The target is an HMG box domain-containing protein from Rhizopus, possibly a single domain of the full protein. The site is mostly helical, with an adjoining loop, and mixes nonpolar and aromatic side chains with many charged ones.

Target sequence: MKTSTRSRSDASKIPRPMNSFMIYRLEKQREIVKECPGANHRDISKIIAKWWKEMSEEEKQSYRTKALMARHEHSQR

The binder is a 122-residue nanobody, numbered sequentially along its chain rather than by an antibody scheme.

Starting sequence: QVQLQESGGGLVQAGGSLRLSCAASGNISIDDIMGWYRQAPGKEREFVASIISDSIIYYADSVKGRFTISRDNAKNTVYLQMNSLKPEDTAVYYCAVTAIRGASSSGRKTYWGQGTQVTVSS

In silico complex, binder last:
């Protein structure tokens, strides 16, 4: 499965809850920067996107659950 | 479980070269971050170089242009070619492998080697 290009056209002032890929990317970006302090953010984003595309559906489900929980918390306000 | 075995350290004159090797045993993925760190007496351990997959390579500014990291995935081995060595490069060099691609609900795991001494005399 390819990660589709995300188009963010919203001009919303209220941040949307993160989707499953965004949660994964934020998490992995932090971890990579810790291990590779000089890493270029574009290069980091490319490798994370590759990892997401290669992940099993089972592993992705973990992040889908996190995204659902974040969406639920957002709706509580 | 991952075990790391560094080799190639030693004594060398300034301007010389050394090649460090780090052989990993156990389950290593091409997507794991492999890297080199060093620690001089009285200093904190500092980053030297890293390689992610076989496509993203990063160096500390102090070694850029002199050191080259490379990886042989068939042998689960990472190398550090150190050229134009300076006395300031004197340190214990540590190999590290960090598994971070998968879900990190249990946190990431970093494995360290025992270190190999590099001494650069003037």
């Amino acid at each position: 499965m390819k990660t589709s290009t995300r188009s963010r056209s919203d001009a919303s002032k209220i941040p949307r809850p993160m989707n499953s890929f965004m949660i994964y990317r934020l998490e992995k970006q932090r971890e990579i920067v810790k291990e590779c302090p000089g890493a270029n953010h574009r290069d980091i984003s490319k490798i994370i996107a590759k990892w997401w595309k290669e992940m099993s559906e089972e592993e992705k489900q973990s992040y889908r659950t996190k995204a659902l929980m974040a969406r639920h918390e957002h709706s509580q306000r | 479980q991952v075990q790391l075995q560094e080799s190639g350290g030693g004594l060398v004159q300034a301007g010389g070269s050394l090649r460090l090797s780090c052989a990993a045993s156990g389950n290593i993925s091409i997507d794991d971050i492999m890297g080199w760190y060093r620690q001089a007496p009285g200093k904190e351990r500092e980053f030297v170089a890293s390689i992610i997959s076989d496509s993203i390579i990063y160096y500390a500014d102090s070694v850029k242009g002199r050191f080259t990291i490379s990886r042989d995935n068939a042998k689960n081995t990472v190398y550090l070619q150190m050229n134009s060595l300076k006395p300031e490069d004197t340190a214990v060099y540590y190999c590290a492998v960090t598994a971070i691609r998968g879900a990190s609900s249990s946190g990431r795991k970093t494995y360290w080697g025992q270190g190999t001494q590099v001494t650069v005399s003037s």

All structures and binding effects described here are computed by a structure prediction model, with none measured at the bench. Each trial makes one or more swaps in the template, the best binder design so far.

Trial 1 is Y58S in CDR2, where the tyrosine rests against the target loop at Cys36 and Gly38. Predicted binding is greatly improved, and this becomes the template. Ser58 touches target Cys36 and Pro37 and hydrogen-bonds to the Pro37 backbone. Binder Ser50 also gains a bond to the target Glu35 backbone, and binder Arg108 a salt bridge to target Glu31. A small polar side chain probably lets the loop settle closer.

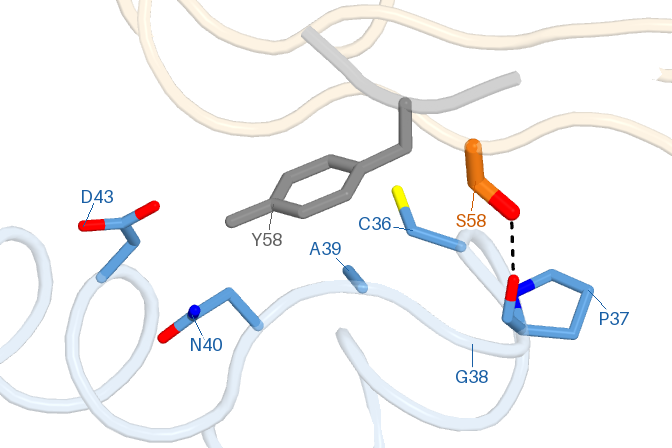
Y58S beside target Cys36, Pro37 and Gly38, with the old side chain gray, the new one orange and target residues blue. The close-ups each come from a single predicted structure, whose polar contacts are dashed; the text counts only contacts that most of the models share.

Trial 2 combines S50A, S55F, I100F and R101M. Ser50 bonds to the target Glu35 backbone, Ser55 grazes Asp43 and Ile47, and Ile100 packs against Glu31, Ile32 and Trp51. Arg101 lies on target Trp51 and pairs with Glu54. Predicted binding is sharply reduced. Both phenylalanines find packing, but Met101 has no lasting contact, Ala50 cannot make the serine's bond, and the backbone bonds to target Tyr24 and Lys28 disappear. The lost polar links may outweigh the added nonpolar surface.

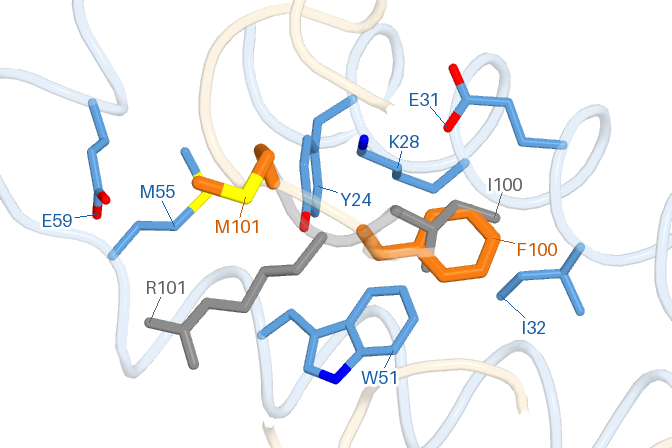
I100F and R101M near target Tyr24, Lys28, Ile32 and Trp51.

Trial 3 alters CDR3 with R101K, A103P, S104G and R108Y. Arg101 and Arg108 form salt bridges with target Glu54 and Glu31 respectively, Ala103 touches Tyr63, and Ser104 bonds to Glu27. The set improves predicted binding and is carried forward. Lys101 keeps the arginine's contacts, Pro103 spreads across target Met55, Glu59 and Tyr63, and the Gly104 backbone bonds to Glu27 and Tyr63. Tyr108 lies on target Glu31 and Glu35 and bonds to the latter, which binder Tyr37 and Thr98 now also reach. Broader packing is a plausible cause, though no swap can be credited alone.

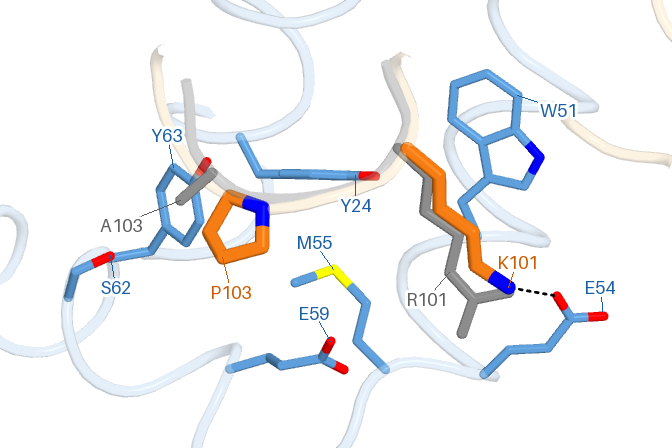
R101K and A103P with target Trp51, Glu54, Met55, Glu59 and Tyr63.

Trial 4 brings D31N, S58L, Y59H and I100K. Asp31 in CDR1 pairs with target Lys50 and bonds to Trp51, Ser58 holds the Pro37 backbone, and Ile100 covers Ile32 and Trp51. Binder Tyr59 has no regular partner. Predicted binding is heavily reduced, and the model cannot place the nanobody reliably. With no contacts to inspect, the suspects are the lost acid, the lost hydroxyl and a charge introduced on a nonpolar patch.

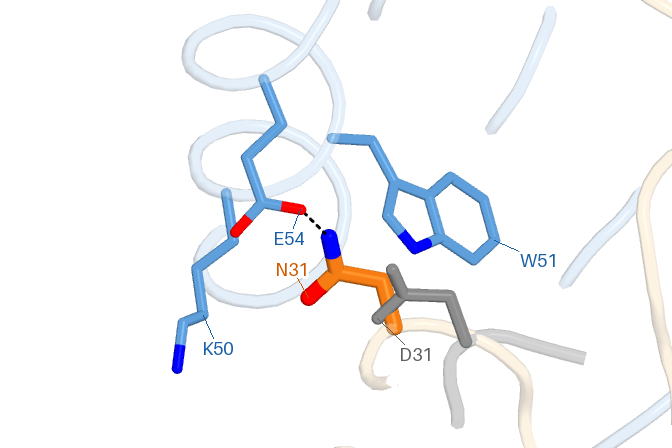
D31N beside target Lys50, Trp51 and Glu54.

Trial 5 makes I56L, I100T, G104L and Y108A. Ile56 sits on target Asp43, Ile44 and Ile47, Ile100 on Glu31, Ile32 and Trp51, and Tyr108 on Glu31 and Glu35. Gly104 bonds to target Glu27 and Tyr63. The result is reduced predicted binding. Leu56 trades target Ile47 for Ala39, Thr100 packs only against Trp51, Leu104 loses the backbone bonds, and Ala108 hardly reaches Glu31. The losses at 104 and 108 seem the likeliest explanation.

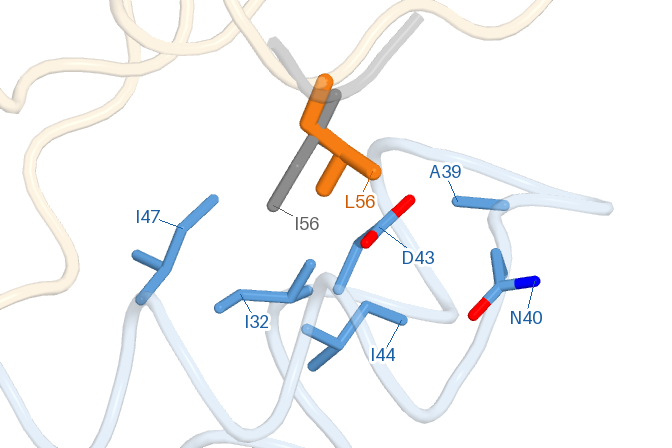
I56L among target Ala39, Asp43, Ile44 and Ile47.

Trial 6 is A99T, at a CDR3 position with no consistent target contact. Predicted binding is essentially unchanged, and the template stays. The threonine finds no partner either, which probably explains the indifference.

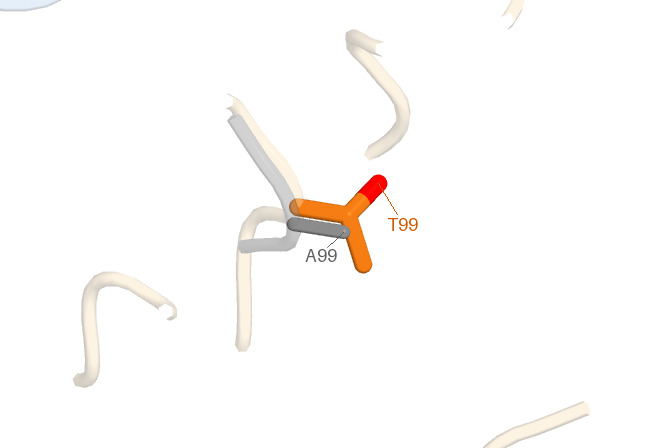
A99T, with no target residue near enough to draw.

Trial 7, P103R, replaces the proline lying against target Met55, Glu59 and Tyr63. This reduces predicted binding. Arg103 makes backbone bonds to target Lys28 and Tyr63, but loses the packing and forms no salt bridge with the nearby acids. The compact ring likely fits this surface better and may also stiffen CDR3.

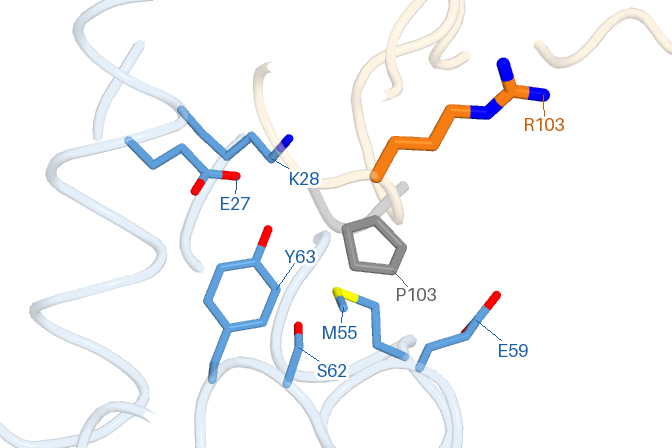
P103R near target Lys28, Met55, Glu59 and Tyr63.

Trial 8 introduces I52L, S55T, I100V and G102L. Ile52 touches target Ile32, Cys36 and Ile47, Ser55 brushes Asp43, Ile100 covers Glu31, Ile32 and Trp51, and the Gly102 backbone bonds to Lys28. Predicted binding is improved, giving a new template. Leu52 exchanges target Cys36 for Trp51, while Val100 packs only on Trp51. Binder Ile33 and Ile56 pick up target Ile32 and Cys36 respectively. Thr55 stays peripheral and Leu102 keeps the backbone bond. Together, the aliphatic side chains may share the nonpolar patch more snugly.

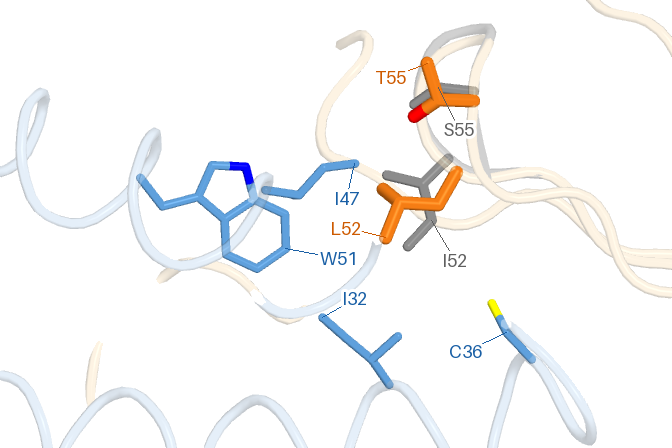
I52L and S55T with target Ile32, Cys36, Ile47 and Trp51.

Trial 9 applies D31E, I56R, T98R and S105K. Asp31 engages target Lys50 and Trp51, Ile56 nestles among Cys36, Asp43, Ile44 and Ile47, and Thr98 touches Glu35. Binder Ser105 is free. Predicted binding is severely reduced, and no trustworthy pose emerges. Arginine may be too long and polar for the hydrophobic seat at 56, but the other swaps could share the blame.

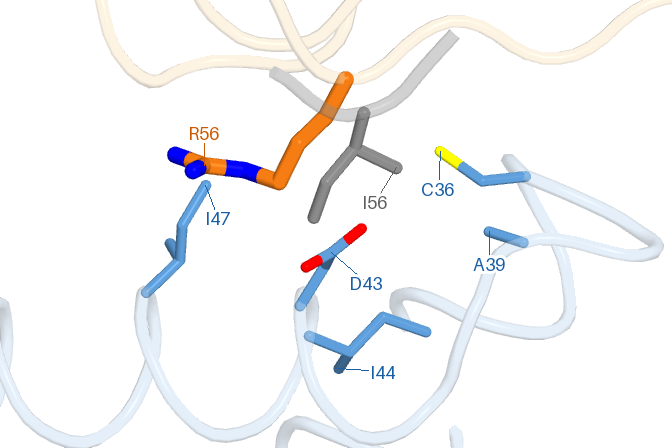
I56R, overlaid on the earlier design's pose, near target Cys36, Asp43, Ile44 and Ile47.

Trial 10 is S53T, where the CDR2 serine only skims target Ile47. Predicted binding stays about level, and the swap is not kept. Threonine skims the same residue. The salt bridge from binder Asp31 to target Lys50 drops out, so that bridge may not be essential by itself.

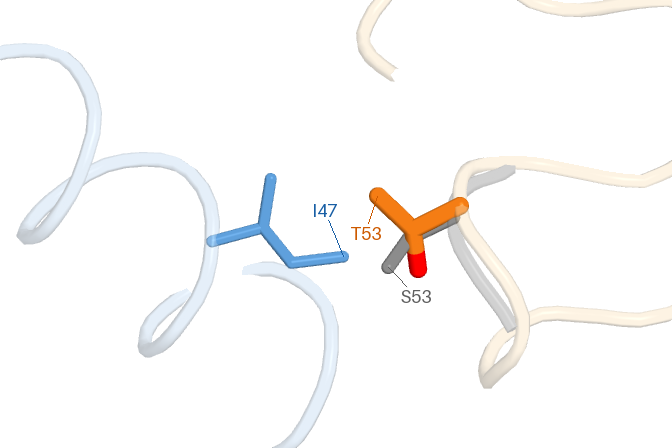
S53T next to target Ile47.

Trial 11 joins K101Y, L102G, S105D and Y108R. Lys101 contacts target Tyr24, Trp51 and Glu54, the Leu102 backbone bonds to Lys28, and Tyr108 holds Glu31 and Glu35. Binder Ser105 has no partner. Here predicted binding is reduced. Tyr101 packs against target Trp51 and Met55 but gives up the Glu54 salt bridge and the Tyr24 bond, and Arg108 scarcely meets Glu31. Gly102 keeps its bond and Asp105 stays free, pointing to 101 and 108 as the probable costs.

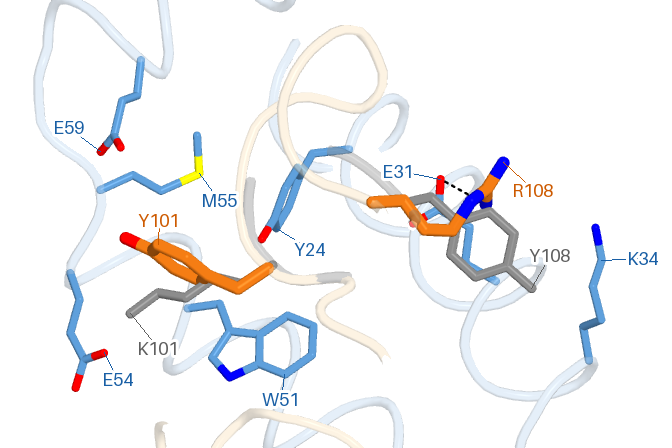
K101Y and Y108R with target Tyr24, Glu31, Trp51, Glu54 and Met55.

Trial 12 is L102Y, where the leucine meets target Lys28 through its backbone. There is little change in predicted binding, so leucine remains. Tyr102 keeps that bond and packs against target Met55 and Glu59, but binder Pro103 loses those same partners and Gly104 lets go of target Glu27. The gains and losses appear to cancel.

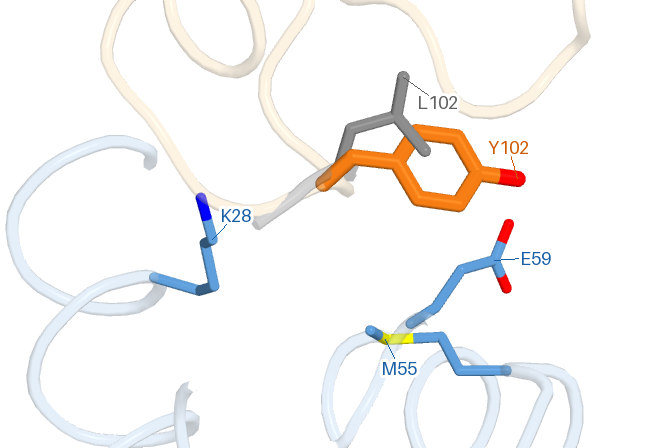
L102Y beside target Lys28, Met55 and Glu59.

Trial 13, S106Q, changes a CDR3 serine with no stable hold on the target. Predicted binding is much the same, and the template stands. Glutamine also makes no lasting contact, presumably because the position lies outside the interface.

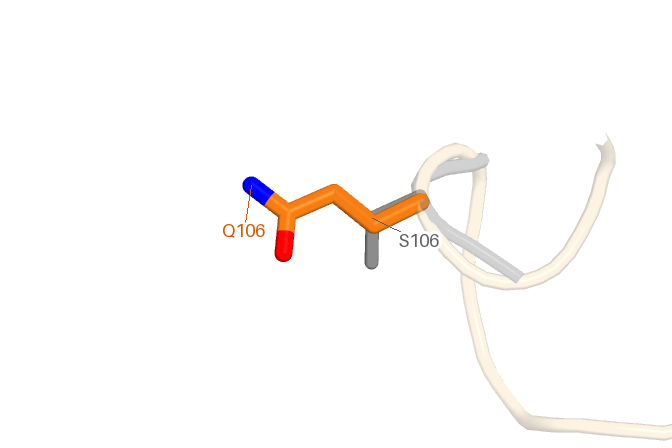
S106Q, with no target residue within drawing range.

Trial 14 groups D31W, L102H, P103M and Y108P. Asp31 bonds to target Lys50 and Trp51, Leu102 to Lys28, and Tyr108 to Glu35, while Pro103 covers Met55, Glu59 and Tyr63. Predicted binding comes out reduced. Trp31 packs against target Ile47, Lys50 and Trp51 without the polar bonds. His102 disengages, Met103 just grazes target Lys28, and Pro108 retains only Glu31. Backbone bonds from binder Lys101 and Gly104 to target Tyr24 and Glu27 also vanish, suggesting a loosened CDR3.

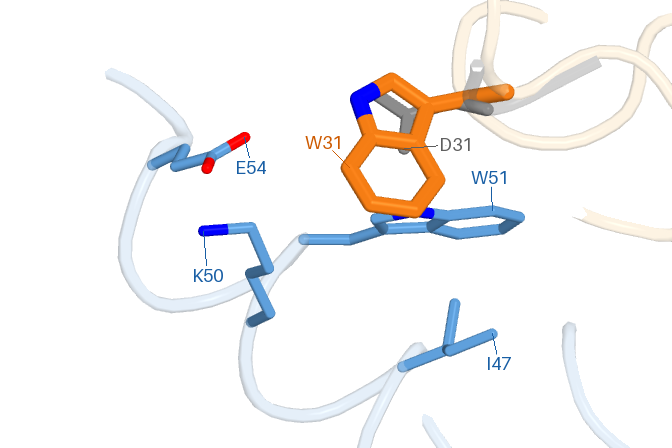
D31W with target Ile47, Lys50, Trp51 and Glu54.

Trial 15 uses S58A, K101Y, G104A and Y108R. Ser58 bonds to the target Pro37 backbone, Lys101 to Tyr24 and Glu54, Gly104 to Glu27 and Tyr63, and Tyr108 to Glu35. The combination reduces predicted binding. All of those bonds are lost, although Ala58 and Tyr101 still pack. Arg108 pairs with target Glu31 but sits near the like-charged Lys28, which probably makes it poor compensation.

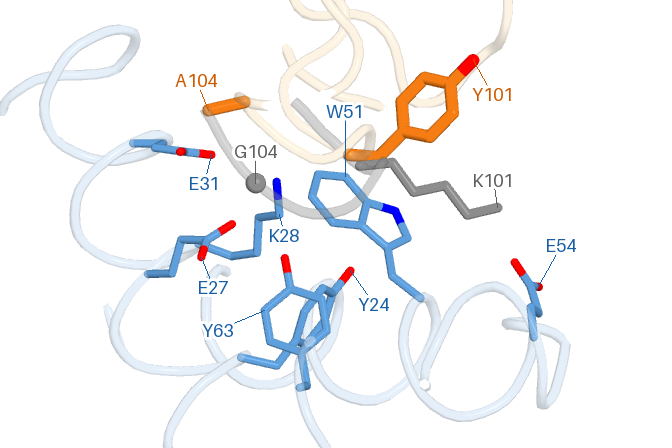
K101Y and G104A near target Tyr24, Glu27, Trp51, Glu54 and Tyr63.

Trial 16 comprises I33V, V100I, K101R and Y108R. Ile33 touches target Ile32, Glu35 and Cys36, Val100 and Lys101 lie on Trp51, Lys101 also pairs with Glu54, and Tyr108 holds Glu31 and Glu35. Predicted binding is reduced. Val33 loses target Ile32 while Ile100 gains it, and Arg101 pairs with Glu59 instead of Glu54. Arg108 forms a salt bridge with target Glu35 but approaches Lys34. Repulsion there may contribute, though the contacts give no clear explanation.

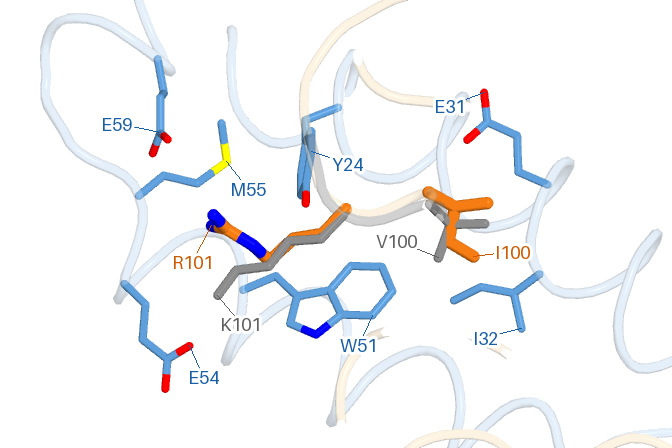
K101R and V100I with target Ile32, Trp51, Glu54 and Glu59.

The best design is the template from trial 8, carrying I52L, S55T, Y58S, I100V, R101K, G102L, A103P, S104G and R108Y. Its predicted binding is greatly improved over the start, and its interface is modelled with confidence.

Final sequence: QVQLQESGGGLVQAGGSLRLSCAASGNISIDDIMGWYRQAPGKEREFVASILSDTIISYADSVKGRFTISRDNAKNTVYLQMNSLKPEDTAVYYCAVTAVKLPGSSGYKTYWGQGTQVTVSS

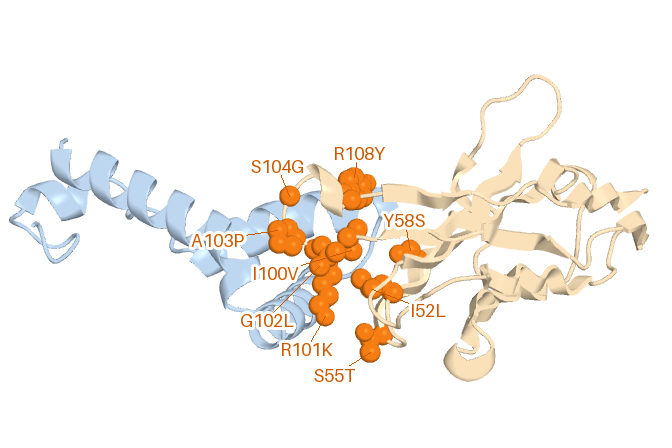
The final complex, with the target pale blue, the binder pale orange and side chains that differ from the start as orange spheres.

The predictions favor aliphatic side chains at binder positions 33, 52, 56 and 100, covering the target patch of Ile32, Cys36, Ile44, Ile47 and Trp51. Around it they favor serines at 50 and 58 for the target backbone at Glu35 and Pro37, aspartate at 31 for Lys50 and Trp51, and a long basic side chain at 101 for Trp51 and Glu54. Proline at 103 packs near target Tyr63, glycine at 104 accompanies backbone bonds to Glu27 and Tyr63, and tyrosine at 108 serves Glu31 and Glu35. Binder positions 53, 99, 102 and 106 tolerate the single swaps tried.

The predictions argue against tyrosine at 58, arginine at 103, charges on the nonpolar patch, and packing gained at the expense of CDR3 backbone bonds. Only the preferences at 58 and 103 rest on isolated swaps; the others are inferred from contacts and grouped changes.